# Designing a nanobody against a Microcella Activator of Hsp90 ATPase 1 family protein

The target is an Activator of Hsp90 ATPase 1 family protein from Microcella, possibly a single domain of it.

Target sequence: MGPQSSLTDMTDVSPSGFRSVRDIAATPERVWEVLTTPSAFATWFGTDDASIDQRDTVMFELAGAEANGCSLTLSQTGGGLDADGYAQAAAGWAGFVDVIERLAAG

Starting nanobody, numbered sequentially along the chain: QVQLVESGGGLVQAGGSLRLSCAASGFTEDILAMRWYRQAPGKEREWVAAITVEDGSTYYADSVKGRFTISRDNAKNTVYLQMNSLKPEDTAVYYCNVFVKSGGKMLGSYWGQGTQVTVSA

Every structure and change in binding described here is a computed prediction, not an experimental observation.

## 1. L32Q

What happens when a leucine in the nanobody's CDR1 becomes glutamine? L32Q is predicted to be harmful. It trades a hydrocarbon side chain for a polar amide, but neither design can be placed reliably on the target, so no contact explains the decline. The starting design remains the running best.

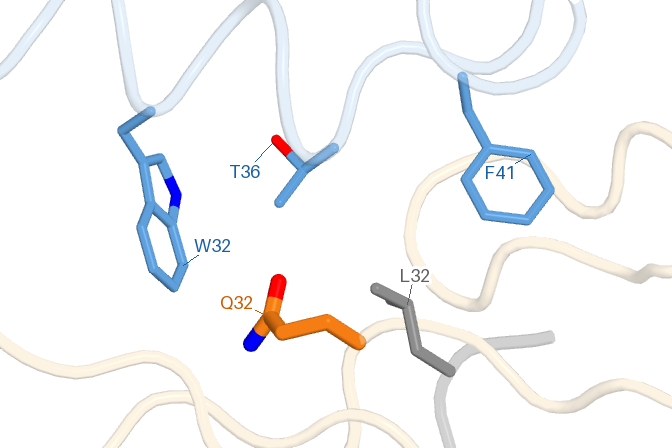
The L32Q edit near target W32, T36 and F41, with the old side chain in gray, the new one in orange and the target's residues in blue. Throughout, dashed lines are the polar contacts of just the one model drawn; some don't hold up in repeat predictions, and the text doesn't count them.

## 2. R35E

Does reversing a charge at the end of CDR1 matter? R35E is predicted to be harmless, with no real gain either. The binding mode is uncertain with arginine and with glutamate, so the result says little about this position's surroundings. The edit is not kept.

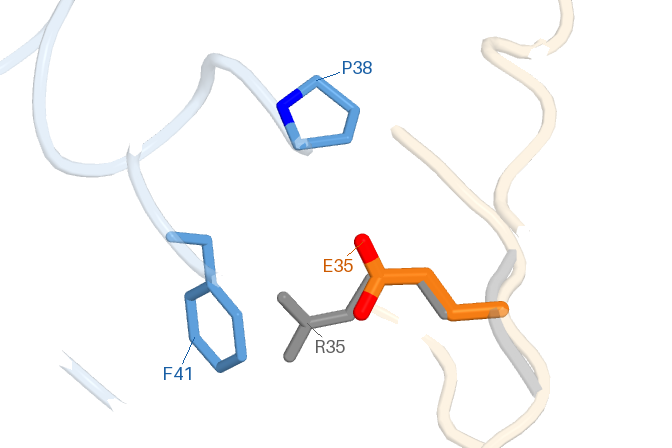
R35E near target P38 and F41, with the earlier binder superimposed on the variant's pose.

## 3. K105R

Can two positive side chains behave differently in CDR3? K105R is predicted to be helpful, and it becomes the running best.

With lysine there was no dependable model of the complex. Now binder R105 lies against target P28, W32 and L62, forms a salt bridge with the helical residue E29, and shares a backbone hydrogen bond with L62 on a strand. Arginine's flat guanidinium group can rest against rings while pairing with a carboxylate, which may explain its advantage over lysine.

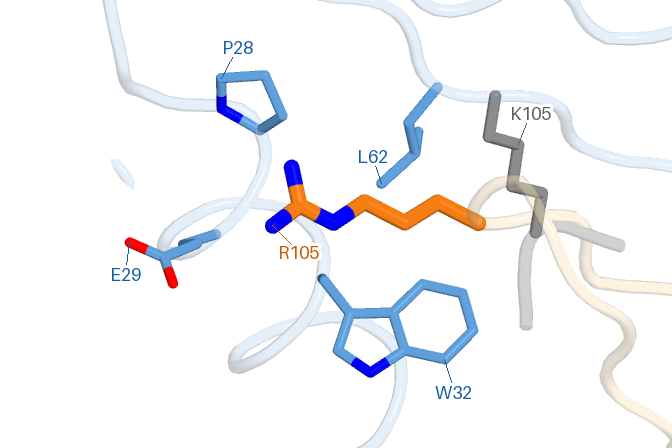
K105R with target P28, E29, W32 and L62.

## 4. F99R

How does arginine fare in place of the phenylalanine near the start of CDR3? F99R is predicted to be very harmful, and is dropped. Binder F99 rested against target F41, whereas the variant has no reliable placement. A long, positively charged side chain may suit this spot poorly, although one edit cannot separate charge from shape.

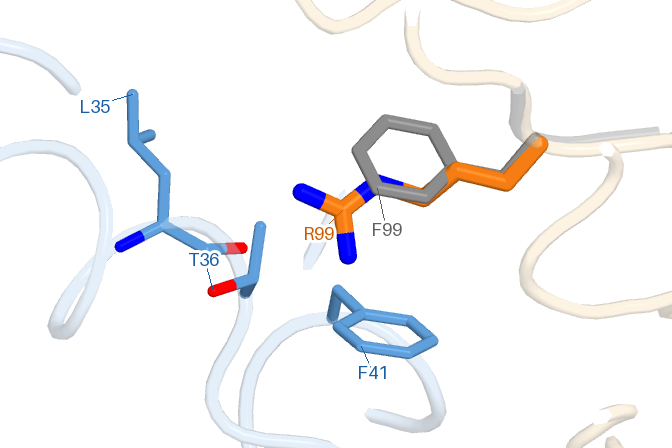
F99R near target L35, T36 and F41, with the variant superimposed on the earlier design's pose.

## 5. L107F

What if a CDR3 leucine becomes aromatic? The prediction is that L107F is severely harmful. Binder L107 nestles among target W32, L35 and T36 on a helix and F60 on a strand, and its backbone hydrogen-bonds to F60. With phenylalanine the pose becomes uncertain. Both side chains are hydrophobic, so the likelier problem is fitting a broad, rigid ring between helix and strand. Leucine stays.

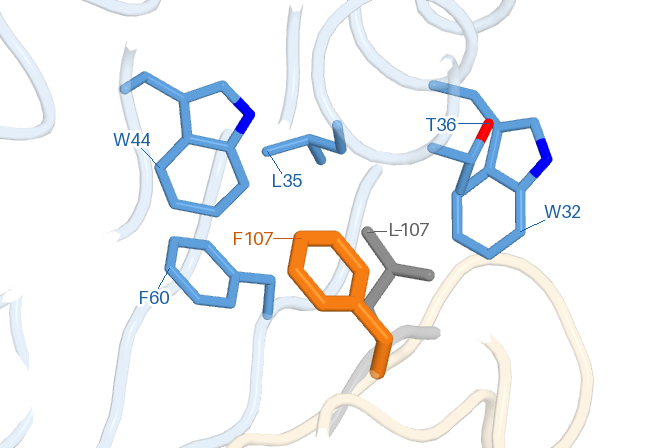
L107F with target W32, L35, T36, W44 and F60.

## 6. L107Y

Does a ring bearing a hydroxyl behave differently there? L107Y is also predicted to be very harmful, and is set aside. Leucine's contacts with target W32, L35, T36 and F60 again give way to an unsettled complex. Tyrosine keeps the bulk of phenylalanine and adds a polar group that would probably be costly to bury.

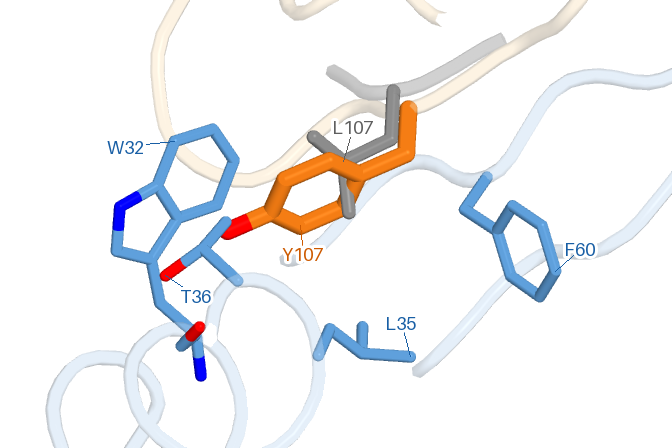
L107Y near target W32, L35, T36 and F60, with the variant overlaid on the earlier design's pose.

## 7. M106E

What does a negative charge do at the preceding CDR3 position? M106E is predicted to be harmless, leaving the running best unchanged.

Binder M106 lies against target E61, and glutamate keeps that contact while bringing like charges together. Elsewhere, binder R35 and R45 gain hydrogen bonds to the backbone of target F45 and D49, respectively, and binder Y110 meets target T57. These gains may offset the repulsion, or solvent may screen it.

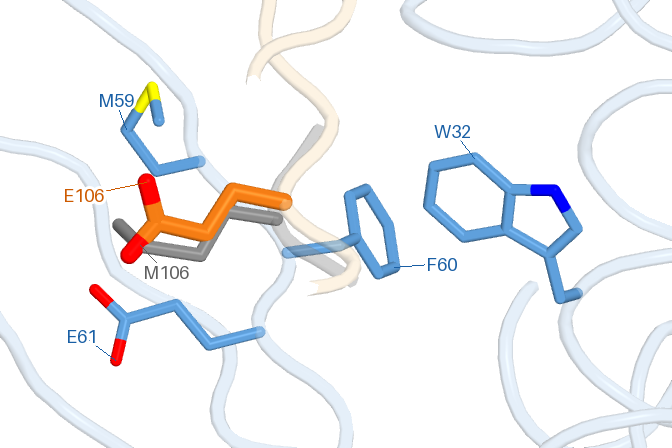
M106E with target W32, M59, F60 and E61.

## 8. K101I

Can a branched hydrocarbon stand in for a CDR3 lysine? K101I is predicted to be harmful, and is not carried forward. Binder K101 leans on target W32, but the isoleucine variant cannot be positioned with confidence. Lysine can lay its flexible chain along an indole ring and leave its charge exposed. Isoleucine may lack the reach, the charge or both.

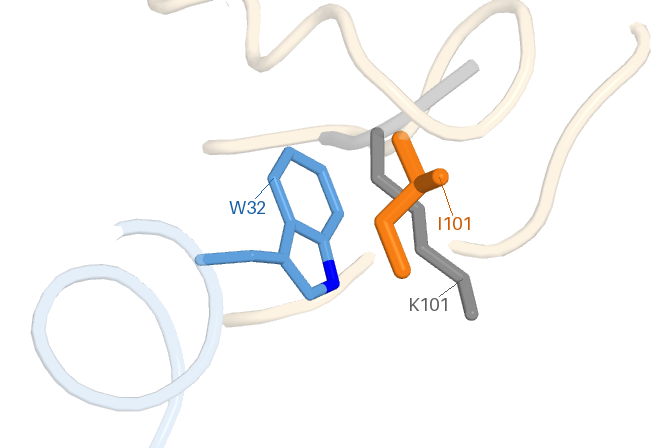
K101I beside target W32.

## 9. R105G

What follows from removing the side chain at binder position 105? R105G is predicted to be strongly harmful, so arginine stays. Glycine cannot reproduce the salt bridge to target E29 or the side-chain contacts with P28, W32 and L62, and no trustworthy pose remains. It could still make a backbone hydrogen bond, so the results with lysine and glycine together point to arginine's side chain as an anchor.

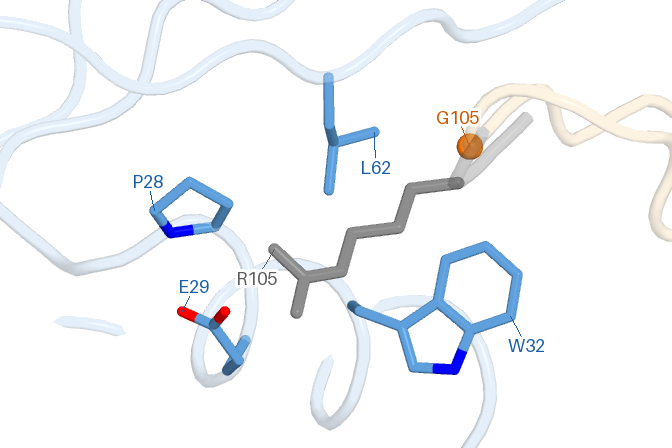
R105G with target P28, E29, W32 and L62.

## 10. L107W

How does tryptophan compare with leucine at binder position 107? L107W is predicted to be highly harmful, and is discarded. Where leucine fitted against target W32, L35, T36 and F60, tryptophan yields no settled arrangement. All three aromatic replacements fare badly, suggesting a site with limited room.

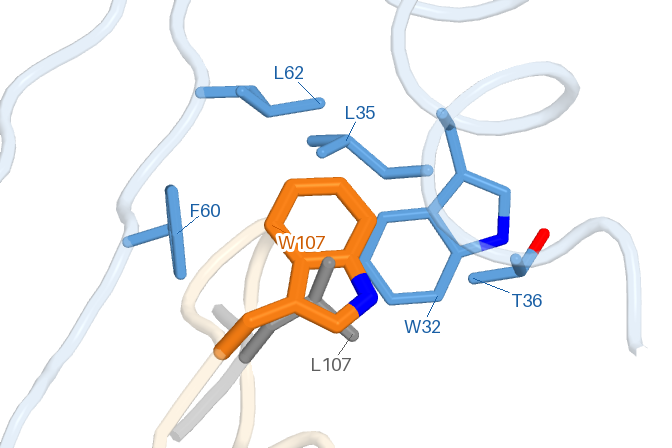
L107W near target W32, L35, T36, F60 and L62, with the variant laid over the earlier design's pose.

## 11. S109L

What happens when a serine late in CDR3 becomes leucine? This edit, S109L, is predicted to be helpful. It joins K105R in the running best.

Binder S109 offered only a backbone hydrogen bond to target V58. Leucine keeps that bond and reaches a hydrophobic patch formed by target F45, V58, F60 and W93. Binder Y110 also gains contact with target T57, while binder W47 leaves target A42. Covering the nonpolar patch is the likely source of the improvement.

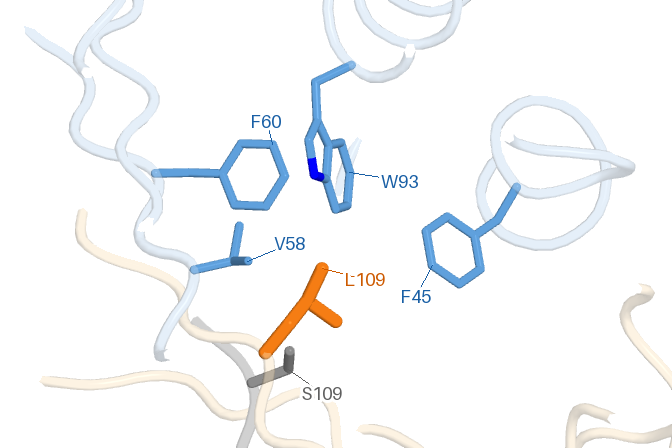
S109L with target F45, V58, F60 and W93.

## 12. F99E

What about a negative charge at binder position 99? F99E is predicted to be helpful, and the running best now carries K105R/S109L/F99E.

Glutamate preserves phenylalanine's contact with target F41 and adds one with T36. Binder W47 returns to target A42, and binder L109 now meets F41. Meanwhile, binder L32, A33 and R35 lose their contacts with target T36, F41 and F45, respectively.

No salt bridge to the target appears, and the contacts do not clearly explain the gain. Since arginine fared so badly here, the sign of the charge may matter, perhaps because of the binder's own R35 and K101.

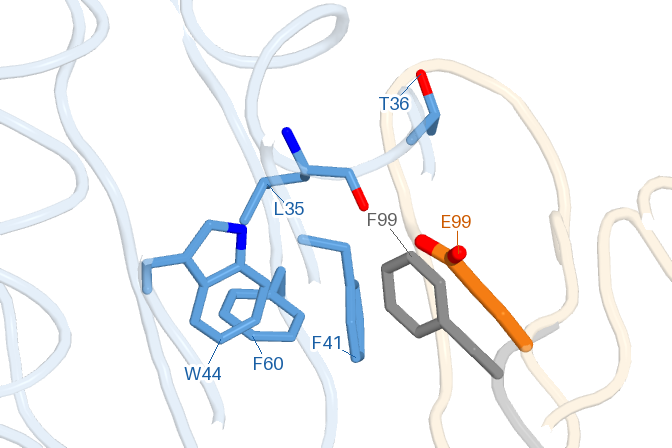
F99E with target L35, T36, F41, W44 and F60.

## 13. G108T

What does adding a side chain between the two CDR3 leucines do? G108T is predicted to be harmful, so glycine is retained. Binder G108 only grazes target V58 and M59, and threonine merely extends that light contact to T57. These contacts do not account for the loss. Possibly the backbone needs glycine's freedom to position its neighbours.

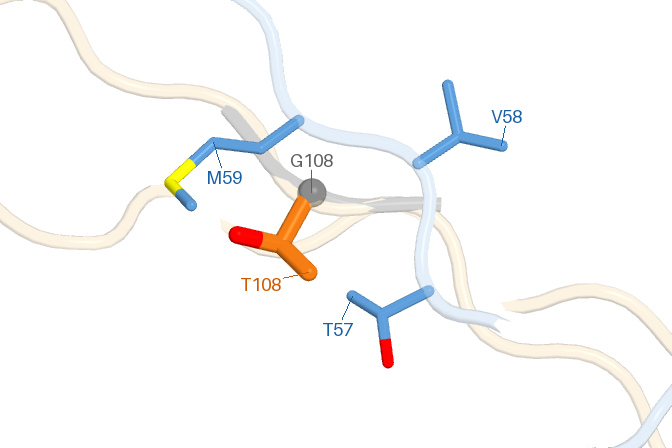
G108T with target T57, V58 and M59.

## 14. L107F

With S109L and F99E in place, how does phenylalanine fare at binder position 107? Once more, L107F is predicted to be very harmful, and is not adopted.

This time the modelled complex offers an explanation. The ring still touches target L35 and F60, but leucine's contacts with W32 and T36 are gone, as is the backbone hydrogen bond to F60. Binder R105 loses both target P28 and its salt bridge to E29, and binder T52 leaves target P38. A new contact between binder Y95 and target Q54 evidently does not compensate. The ring seems to push CDR3 out of position.

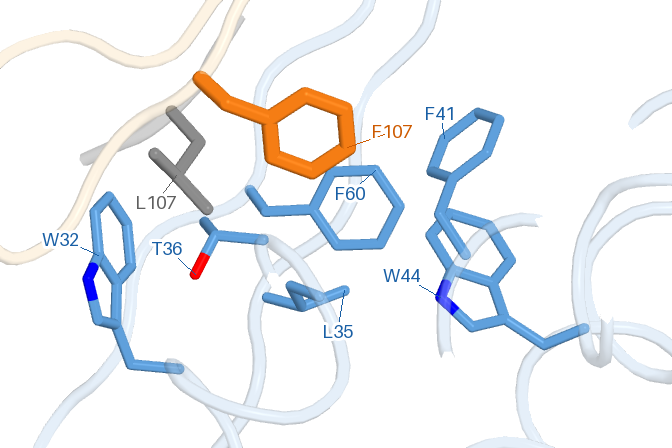
L107F with target W32, L35, T36, F41, W44 and F60.

## 15. L109Y

How does tyrosine compare with leucine at binder position 109? L109Y is predicted to be harmful, and the running best stands.

Tyrosine keeps the contacts with target F41 and F60 and the backbone bond to V58, and adds a hydrogen bond to the backbone of target L35. Binder R45 also reaches target F45. However, the side chain no longer rests on target V58, and binder L107 loses its packing against target F60. The extra hydrogen bond appears to be worth less than the snug fit of the two leucines.

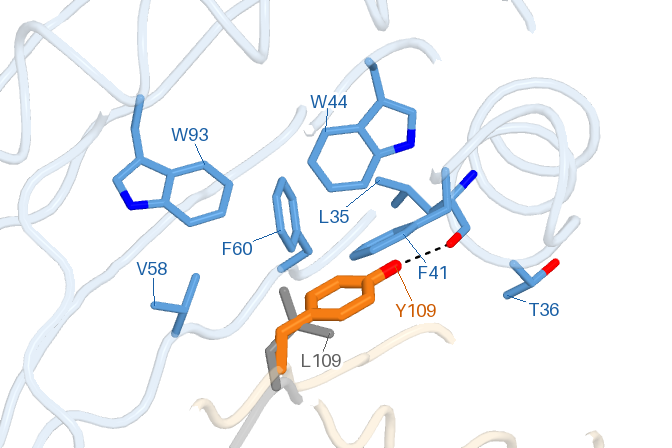
L109Y with target L35, T36, F41, W44, V58, F60 and W93.

## 16. L109N

What about a polar side chain close to leucine in size? L109N is predicted to be severely harmful, and is left behind. Binder L109 sat against target F41, V58 and F60, while asparagine leaves the binding mode unresolved. Burying an amide among nonpolar groups is a plausible cost, one that the smaller serine may have largely avoided.

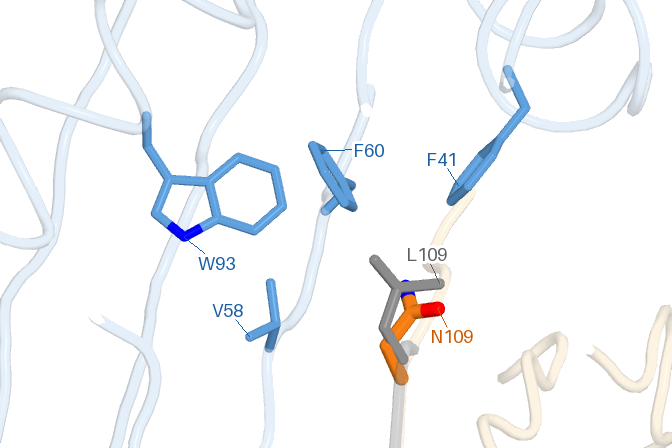
L109N with target F41, V58, F60 and W93.

## 17. R35F

Does an aromatic ring at the end of CDR1 change anything? R35F is predicted to be harmless, and with no clear benefit it is not kept. Binder R35 touches target F41, and phenylalanine touches both F41 and P38. Binder W111 also gains contact with target V58. The position seems permissive, and more contact does not necessarily improve predicted binding.

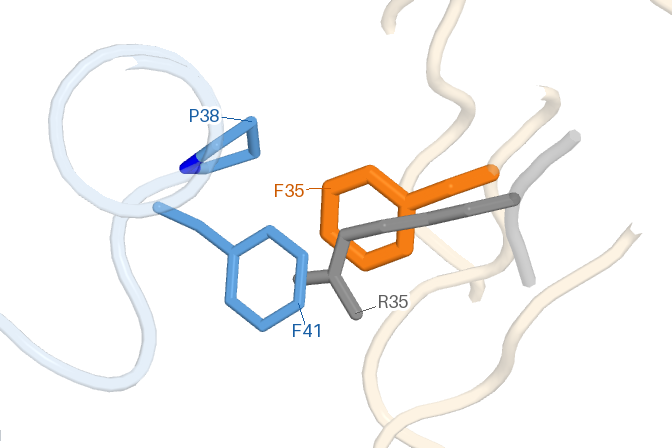
R35F with target P38 and F41.

## The resulting design

The best design overall carries F99E/K105R/S109L. It is predicted to bind far better than the starting nanobody, though its modelled interface is only moderately certain.

Final sequence: QVQLVESGGGLVQAGGSLRLSCAASGFTEDILAMRWYRQAPGKEREWVAAITVEDGSTYYADSVKGRFTISRDNAKNTVYLQMNSLKPEDTAVYYCNVEVKSGGRMLGLYWGQGTQVTVSA

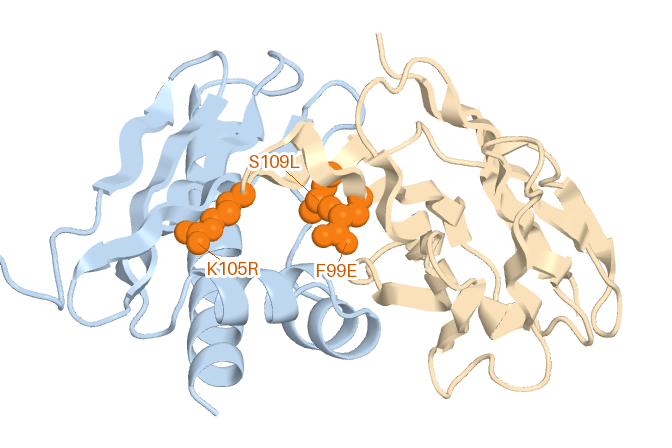
The whole final complex, with the target in pale blue, the binder in pale orange and the side chains that differ from the start as orange spheres.

## What does this target want from a binder?

The predictions favor a CDR3 that runs along the target's strand, with backbone hydrogen bonds from binder positions 105, 107 and 109 to target L62, F60 and V58. Position 105 does best with arginine, which pairs with target E29 and lies against P28 and W32. Positions 107 and 109 favor leucine, the first fitting between the target's helix and F60, and the second covering target F41, V58 and F60.

Around these anchors, the predictions prefer the binder's glycine at 108, lysine at 101 and, for less certain reasons, glutamate at 99. Binder positions 35 and 106 tolerate the replacements tried. CDR2 contacts with target P38 and framework contacts around target F45 and Q54 complete the interface, but their importance is untested.

On the binder, the predictions argue most strongly against aromatic rings at 107, asparagine at 109, glycine at 105 and arginine at 99. They also disfavor tyrosine at 109, threonine at 108, isoleucine at 101 and glutamine at 32. Above all, they favor hydrophobic side chains that fit the space while preserving the backbone pairing and the salt bridge.